# Nanobody replacements against a RelE/ParE family toxin

The target is a RelE/ParE family toxin of a type II toxin-antitoxin system from Chromatiaceae, possibly one domain of a larger protein.

Target sequence: MRDLKKIRDRAVLAAVKLVLEQLETADTLEAIPELRKLAGASGFYRIKVGDYRIGLSISDGVLECVRCLHRRDIYKRFP

Starting binder, a 126-residue nanobody: QVQLVESGGGLVQAGDSLRLSCAASGRTLISYAIGWFRQALGKEREFVAVIRWSGGSTYYTDSVKGRFTISRDNAKNTVYLQMNSLKPEDTAVYYCARTLMMFSGLTPDPADYFYWGQGTQVTVSS

The two are predicted to dock like this:
């Protein structure tokens, strides 16, 4: 998890981990209200956590975290 | 909420086989990994093997390659560790552990595992 190791702000790390735990309890994708589809990139999503973004993909009904980057970087480097 | 329960440990002789089971809690929408760690008396806990729940890719520590096989049964929500050609140095408490949601990789680092089972003792006599 290289992206998380680069985050030095402990409050941001705690917030990201809480979101990941919340994703674990979701029964459907629709139950995740913070999940937003990326324009022009089918099967790719993001969740806002302060100034950071969790980039996700979905394939065959399985959701995977791909990146966690600052908002200034995520749209250049994800997908 | 996430619960892991190991079973299948016991006392066996060198050269024997044993299969450990790890019953994991229910189906989920997310990708994660389940791994096996072991801790011998007086030693630090060490990585043994890991399997990605989605897709089934695996990774093993060198000392067990060719002898141990990690596998899963989706219908039973269970991960297995088949241990063949057991040696006295395999004696340890074996723990199963689960990551939170994965960022695409298999990991041997115990710090990346958030949910841990209670452990099951494996003892291999010569």
């Amino acid at each position: 998890m290289r992206d998380l190791k680069k985050i030095r702000d402990r409050a941001v790390l705690a917030a990201v981990k809480l979101v990941l735990e919340q994703l674990e309890t979701a029964d459907t994708l629709e139950a995740i209200p913070e999940l937003r589809k990326l324009a022009g990139a089918s099967g790719f999503y993001r969740i806002k956590v302060g100034d950071y973004r969790i980039g996700l993909s979905i394939s065959d009904g399985v959701l995977e975290c791909v990146r966690c980057l600052h908002r200034r970087d995520i749209y250049k480097r994800f997908p | 909420q996430v619960q892991l329960v190991e079973s299948g440990g016991g006392l066996v002789q060198a050269g024997d086989s044993l299969r450990l089971s790890c019953a994991a809690s229910g189906r989920t929408l997310i990708s994660y990994a389940i791994g096996w760690f072991r801790q011998a008396l007086g030693k630090e806990r060490e990585f043994v093997a890991v399997i990605r729940w989605s897709g089934g890719s695996t990774y093993y520590t060198d000392s067990v390659k060719g002898r141990f096989t990690i596998s899963r049964d989706n219908a039973k929500n269970t991960v297995y560790l088949q241990m063949n050609s057991l040696k006295p140095e395999d004696t340890a408490v074996y723990y199963c552990a689960r990551t939170l949601m994965m960022f695409s990789g298999l990991t041997p680092d115990p710090a990346d595992y958030f949910y841990w089972g209670q452990g099951t003792q494996v003892t291999v006599s010569s």

The target's site spans helical residues (L4, K5, K17, L20, E21, L23, E24), a strand (V62 to C65) and loop residues M1 and D27. Numbering runs sequentially along each chain, without an antibody scheme.

All structures and binding effects here are computed, and none has been tested experimentally. Each round modifies the reference, the best design so far, and its replacements carry forward only if it improves on that design.

## Round 1: I to N at position 30, F to W at 114, Y to F at 115

In the binder's CDR1, I30 rests against target E24 and L63. In CDR3, F114 meets target K17 and Y115 grazes E24. These replacements are predicted to destabilize the complex. The variant has no reliable placement, so the cause is unclear.

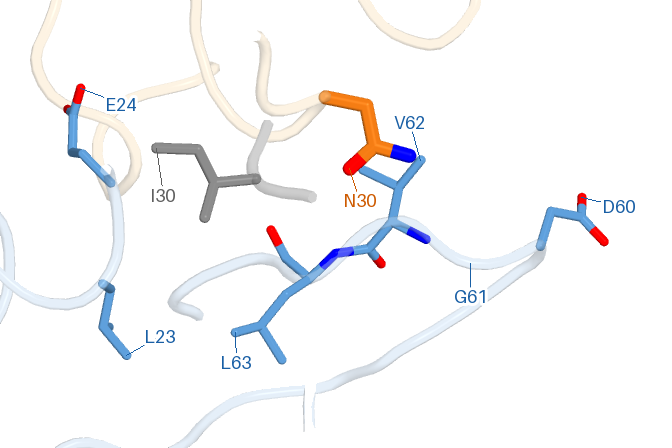
I to N at position 30, overlaid on the reference pose near target E24 and L63, with the old side chain gray, the new one orange and target residues blue. Only one of the repeated predictions is pictured each time, with dashes for its possible hydrogen bonds; the description keeps to bonds found in a majority of the models.

## Round 2: I to G at position 30, S to N at 31, M to P at 101

Binder I30 touches target E24 and L63, while S31 contacts E64 and shares a backbone hydrogen bond with L63. M101, in CDR3, lies against target L23 and L63 to C65 and hydrogen-bonds to E24 through backbone.

The result is a tighter predicted binder, which becomes the reference. G30 only brushes target V62 and L63, N31 meets V62, and P101 sits against the helix at L20, E21 and E24. Binder T99, L100 and M102 gain target M1, K17 and L23 respectively. Binder R52 loses its salt bridge to E64, and F103 leaves target R67 and C68. Proline may stiffen CDR3 in a shape that suits the helix, though no replacement is isolated.

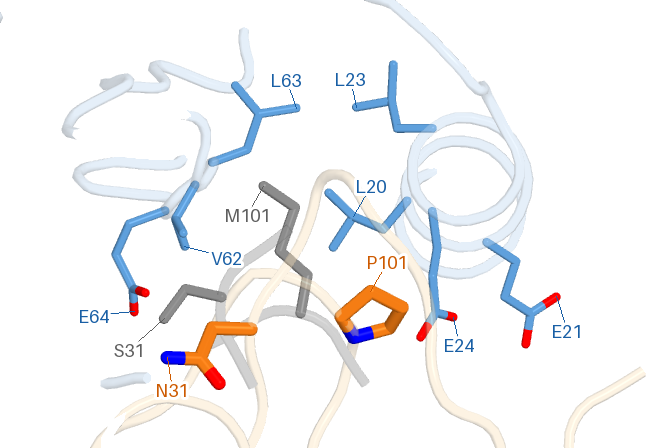
M to P at position 101 and S to N at 31, with target L20, E21, E24 and V62.

## Round 3: L to N at position 29, M to E at 102

Binder L29 touches target A26 and pairs backbones with L63. M102 lies among target L20, L23, L63, E64 and C65, with a backbone bond to C65. Predicted affinity drops sharply, and no dependable pose emerges. Burying a carboxylate among leucines, beside another glutamate, is probably costly.

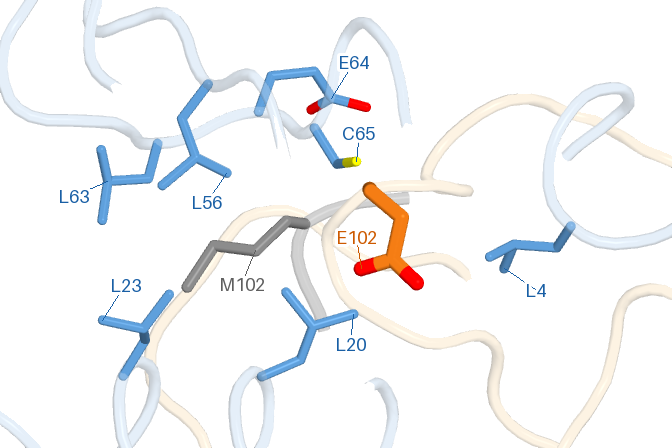
M to E at position 102, overlaid on the reference pose among target L20, L23 and L63.

## Round 4: T to N at position 28, G to F at 30, M to Y at 102

Binder T28 grazes target E24, G30 skims V62 and L63, and M102 occupies the leucine-lined patch. The modeled complex is less stable, and its geometry is uncertain. Rigid rings may fit poorly where glycine and flexible methionine sat.

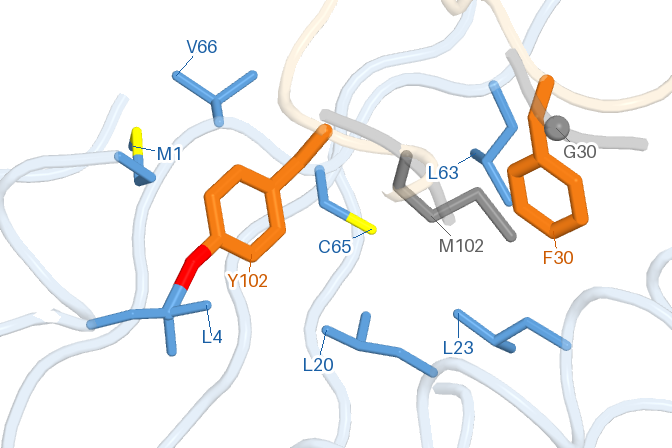
M to Y at position 102 and G to F at 30, with target L20, L23 and L63.

## Round 5: L to Y at position 29, F to R at 103

Binder L29 adjoins target A26 and L63, while F103 covers M1, L4, L20 and C65. This pair yields a much looser predicted binder, without a trustworthy pose. Arginine plausibly mismatches that nonpolar surface.

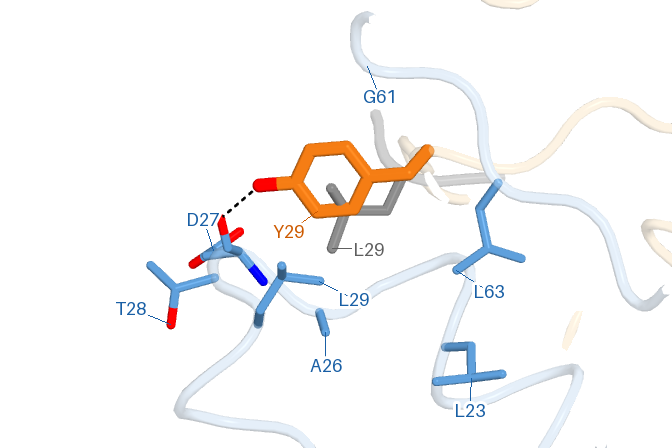
L to Y at position 29, near target A26 and L63.

## Round 6: L to D at position 29, P to Y at 101

Binder L29 meets target A26 and L63, and P101 rests on L20, E21 and E24. Computed affinity falls steeply, with no settled binding mode. Tyrosine removes proline's constraint, while aspartate adds negative charge near an acidic stretch; either could hurt.

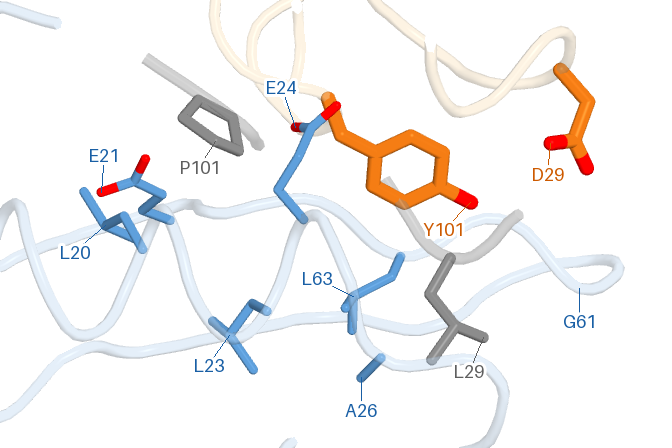
P to Y at position 101 and L to D at 29, with target L20, E21, E24 and A26.

## Round 7: Y to I at position 32, F to I at 103, D to L at 112

Binder Y32 brushes target E24, F103 covers the patch around M1, and D112 touches M1 and forms a salt bridge with K5. Strong destabilization is predicted, and the placement is unresolved. Leucine cannot keep the salt bridge, which may contribute.

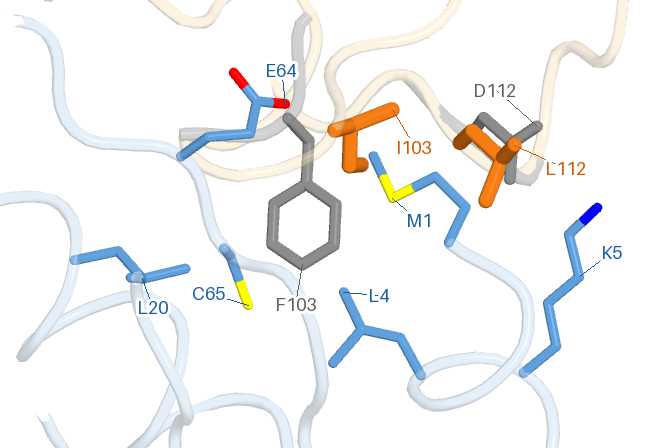
F to I at position 103 and D to L at 112, overlaid on the reference pose near target M1, L4 and K5.

## Round 8: L to I at position 29, M to L at 102

Binder L29 borders target A26 and L63, and M102 reaches between helix and strand. The variant is expected to bind more loosely and cannot be placed reliably. Both positions stay hydrophobic, so side-chain shape may matter too.

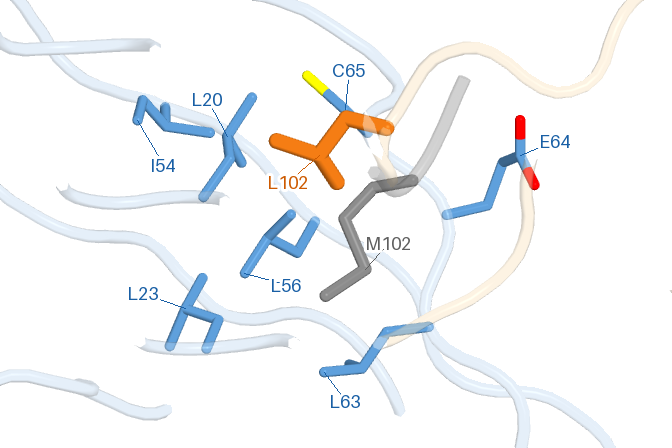
M to L at position 102, overlaid on the reference pose among target L20, L23 and L63.

## Round 9: L to G at position 29, F to Q at 114

Binder L29 holds its contacts with target A26 and L63, while F114 now only skims M1 and L4. Predicted affinity rises sharply, and this design becomes the reference.

G29 has no stable target contact, but Q114 lies against target K17 and hydrogen-bonds to it, and binder N31 gains a bond to the L63 backbone. Three contacts lapse: binder T99 with M1, L100 with L20, and Y115 with K17. Glutamine's amide suits a lysine, and glycine may let CDR1 settle differently, but their contributions cannot be separated.

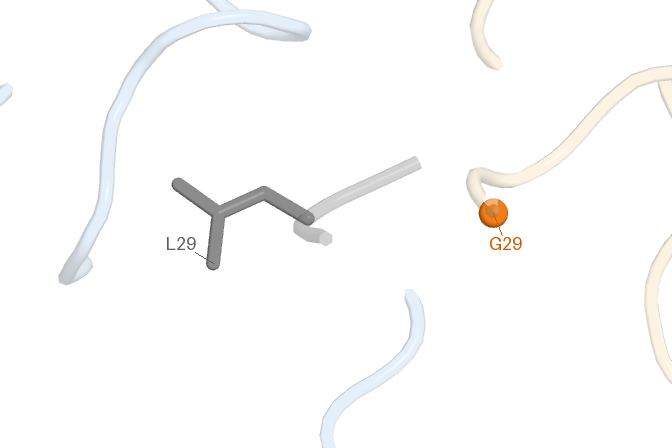
L to G at position 29, with the old binder overlaid on the new pose and no target residue near enough to draw.

## Round 10: P to R at position 101, A to W at 111

Binder P101 sits on the target helix at L20, E21 and E24, and A111 grazes K5. The pair greatly destabilizes the modeled complex, leaving no credible pose. Despite nearby glutamates, compact shape may matter more than positive charge at 101, although tryptophan could also be responsible.

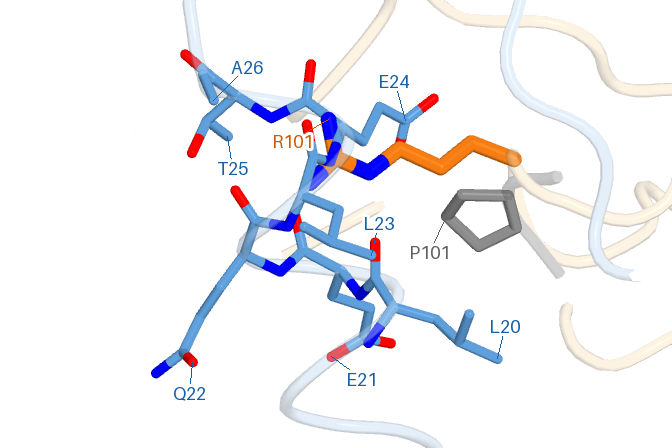
P to R at position 101, overlaid on the reference pose beside target L20, E21 and E24.

## Round 11: N to K at position 31, F to L at 103

Binder N31 touches target V62 and hydrogen-bonds to E64 and the L63 backbone. F103 contacts M1, L4 and C65. Far looser binding is predicted, with an uncertain pose. Lysine may be unable to reproduce the short amide's bonds to the strand.

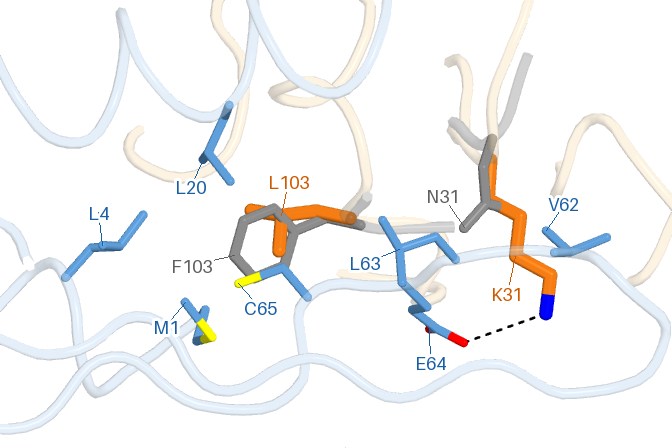
F to L at position 103 and N to K at 31, with target M1, V62, L63 and E64.

## Round 12: Y to L at position 32, L to Y at 100

Binder Y32 lightly contacts target E24, and L100 lies against M1 and K17. Expected affinity is far lower, and no convincing arrangement appears. Tyrosine may crowd the helix, or Y32 may support the binder's own loops.

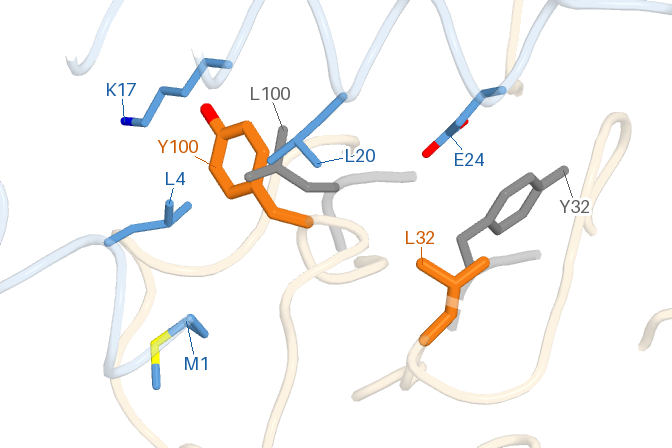
L to Y at position 100 and Y to L at 32, with target M1, K17 and E24.

## Round 13: T to P at position 28, F to L at 103

Binder T28 has no persistent target contact, while F103 meets M1, L4 and C65. These replacements stabilize the predicted complex and enter the reference.

P28 likewise stays clear of the target. L103 keeps M1 and C65, and binder L100 regains target L20. Proline may preorganize CDR1, and the smaller leucine may let CDR3 settle. Since L103 is tolerated here, K31 is the likelier cause of round 11's decline.

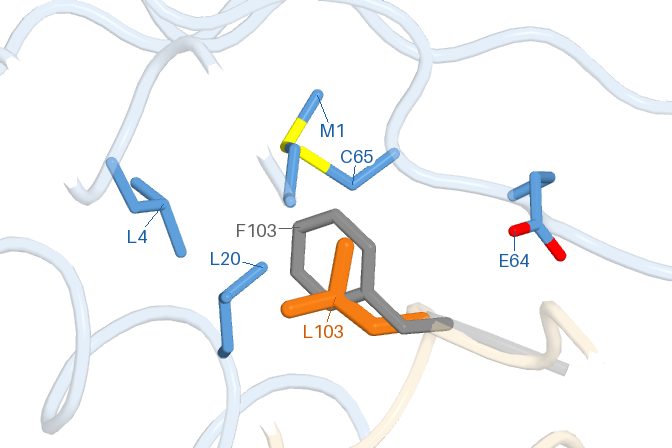
F to L at position 103, with target M1, L4 and C65.

## Round 14: S to I at position 54, S to V at 104, D to Q at 109

Binder S54, in CDR2, brushes target V62. S104 hydrogen-bonds to E64, including through backbone, and D109 forms a salt bridge with K5. The variant is a much looser binder in the prediction.

I54 and Q109 make no lasting contact, and V104 touches E64 without bonding. Binder N31 trades target V62 and E64 for a backbone-mediated bond with E24, while R98 switches its salt bridge from E24 to E21. Losing polar anchors probably shifts the interface.

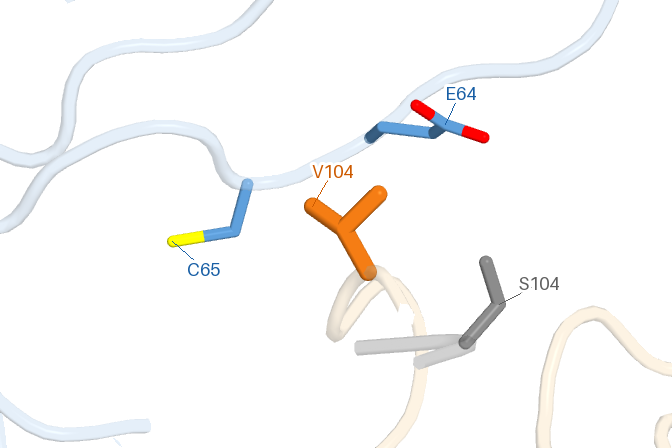
S to V at position 104, beside target E64 and C65.

## Round 15: L to R at position 100, D to R at 109

Binder L100 rests against target K17 and L20, and D109 pairs with K5. Modeled affinity plunges, and the pose is undetermined. Both arginines would face lysines, suggesting charge repulsion.

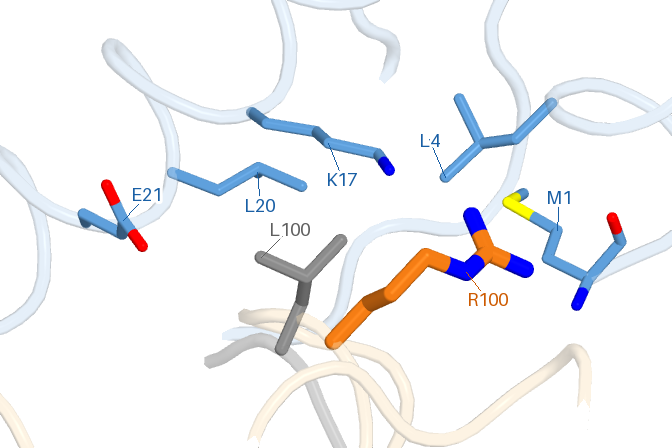
L to R at position 100, overlaid on the reference pose near target K17 and L20.

## Round 16: R to Q at position 98, L to F at 100, S to W at 104

Binder R98 forms a salt bridge with target E24, L100 meets K17 and L20, and S104 bonds to E64. The computed complex is much less stable, with no reliable geometry. Losing a charge and a hydroxyl while adding two rings could disrupt both pairing and fit.

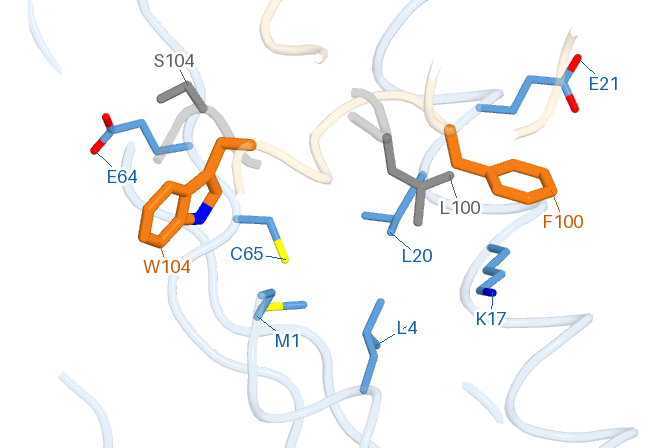
S to W at position 104 and L to F at 100, with target K17, L20 and E64.

## Round 17: Y to N at position 32, L to A at 100, D to F at 109

Binder Y32 skims target E24, L100 covers K17 and L20, and D109 pairs with K5. This set yields a far looser predicted binder whose placement is unclear. Alanine probably covers too little helix, and phenylalanine cannot form a salt bridge.

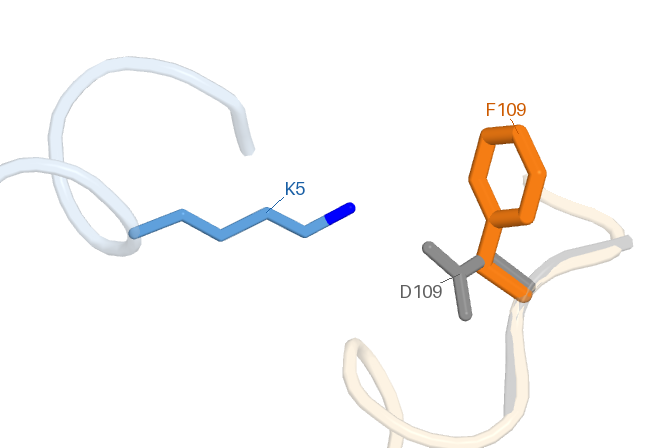
D to F at position 109, overlaid on the reference pose beside target K5.

## Round 18: R to Y at position 27, S to R at 104

Binder R27 forms a salt bridge with target D27, and S104 bonds to target E64. Predicted affinity is down heavily, without a dependable pose. Tyrosine forfeits the charge pair, and arginine may be too long for serine's place.

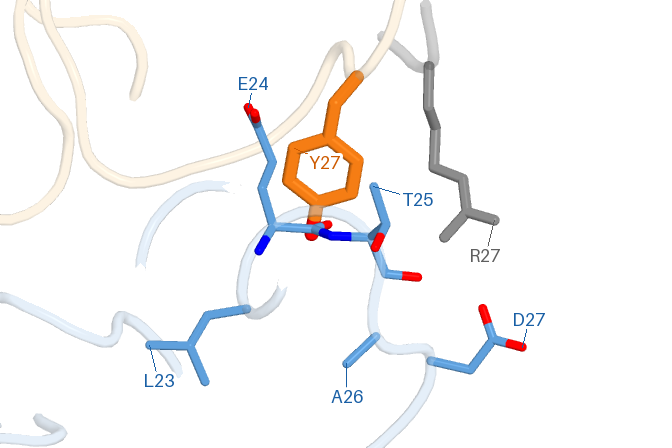
R to Y at position 27, overlaid on the reference pose near target D27.

## Round 19: L to Y at position 100, Y to R at 115

Binder L100 contacts target K17 and L20, while Y115 lies against E21 and hydrogen-bonds to it. The pair is expected to destabilize the complex severely, and no clear pose results. Y100 also appears in round 12, making it a suspect, though it is never tested alone.

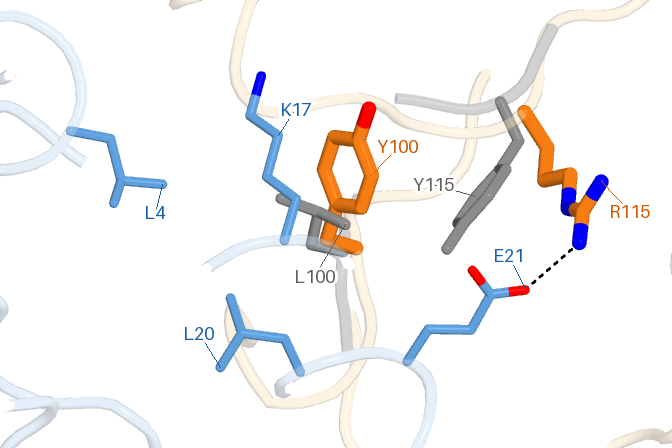
L to Y at position 100 and Y to R at 115, with target K17, L20 and E21.

## The final design

The best design comes from round 13 and carries P28, G29, G30, N31, P101, L103 and Q114. Its modeled interface is confident, and it is predicted to bind far better than the start.

Final sequence: QVQLVESGGGLVQAGDSLRLSCAASGRPGGNYAIGWFRQALGKEREFVAVIRWSGGSTYYTDSVKGRFTISRDNAKNTVYLQMNSLKPEDTAVYYCARTLPMLSGLTPDPADYQYWGQGTQVTVSS

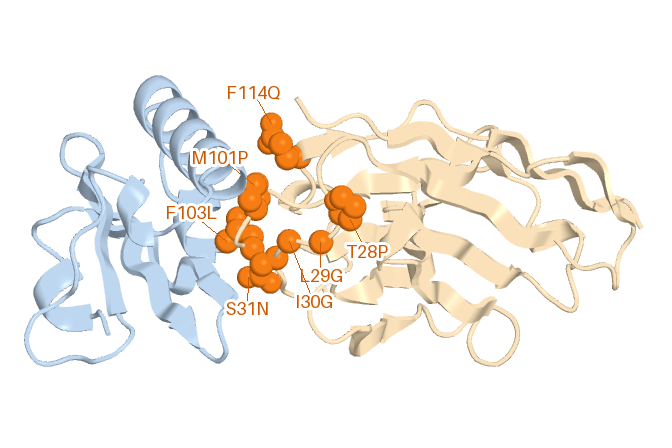
The whole final complex, with the target pale blue, the binder pale orange and side chains that differ from the start as orange spheres.

## What this target wants from a binder

The predictions favor a nonpolar CDR3 core with closely matched shapes. Binder L100 covers target K17 and L20, compact P101 rests on the helix, flexible M102 reaches L20, L23 and L63 while pairing backbones with C65, and L103 meets M1 and C65.

Around that core, they favor complementary polar groups. Binder R27 and R98 pair with target D27 and E24, and binder D109 and D112 with target K5. Small hydrogen-bonding side chains, N31 and S104, hold the strand at L63 and E64, while binder Q114 and Y115 bond to target K17 and E21. In CDR1, proline and glycines at 28 to 30 accompany the predicted gains, perhaps through loop shape.

The predictions disfavor charges or new aromatic rings at 100 to 103, bulk at 104, and removal of the salt bridges. Every round combines replacements, so these preferences for individual positions remain inferences.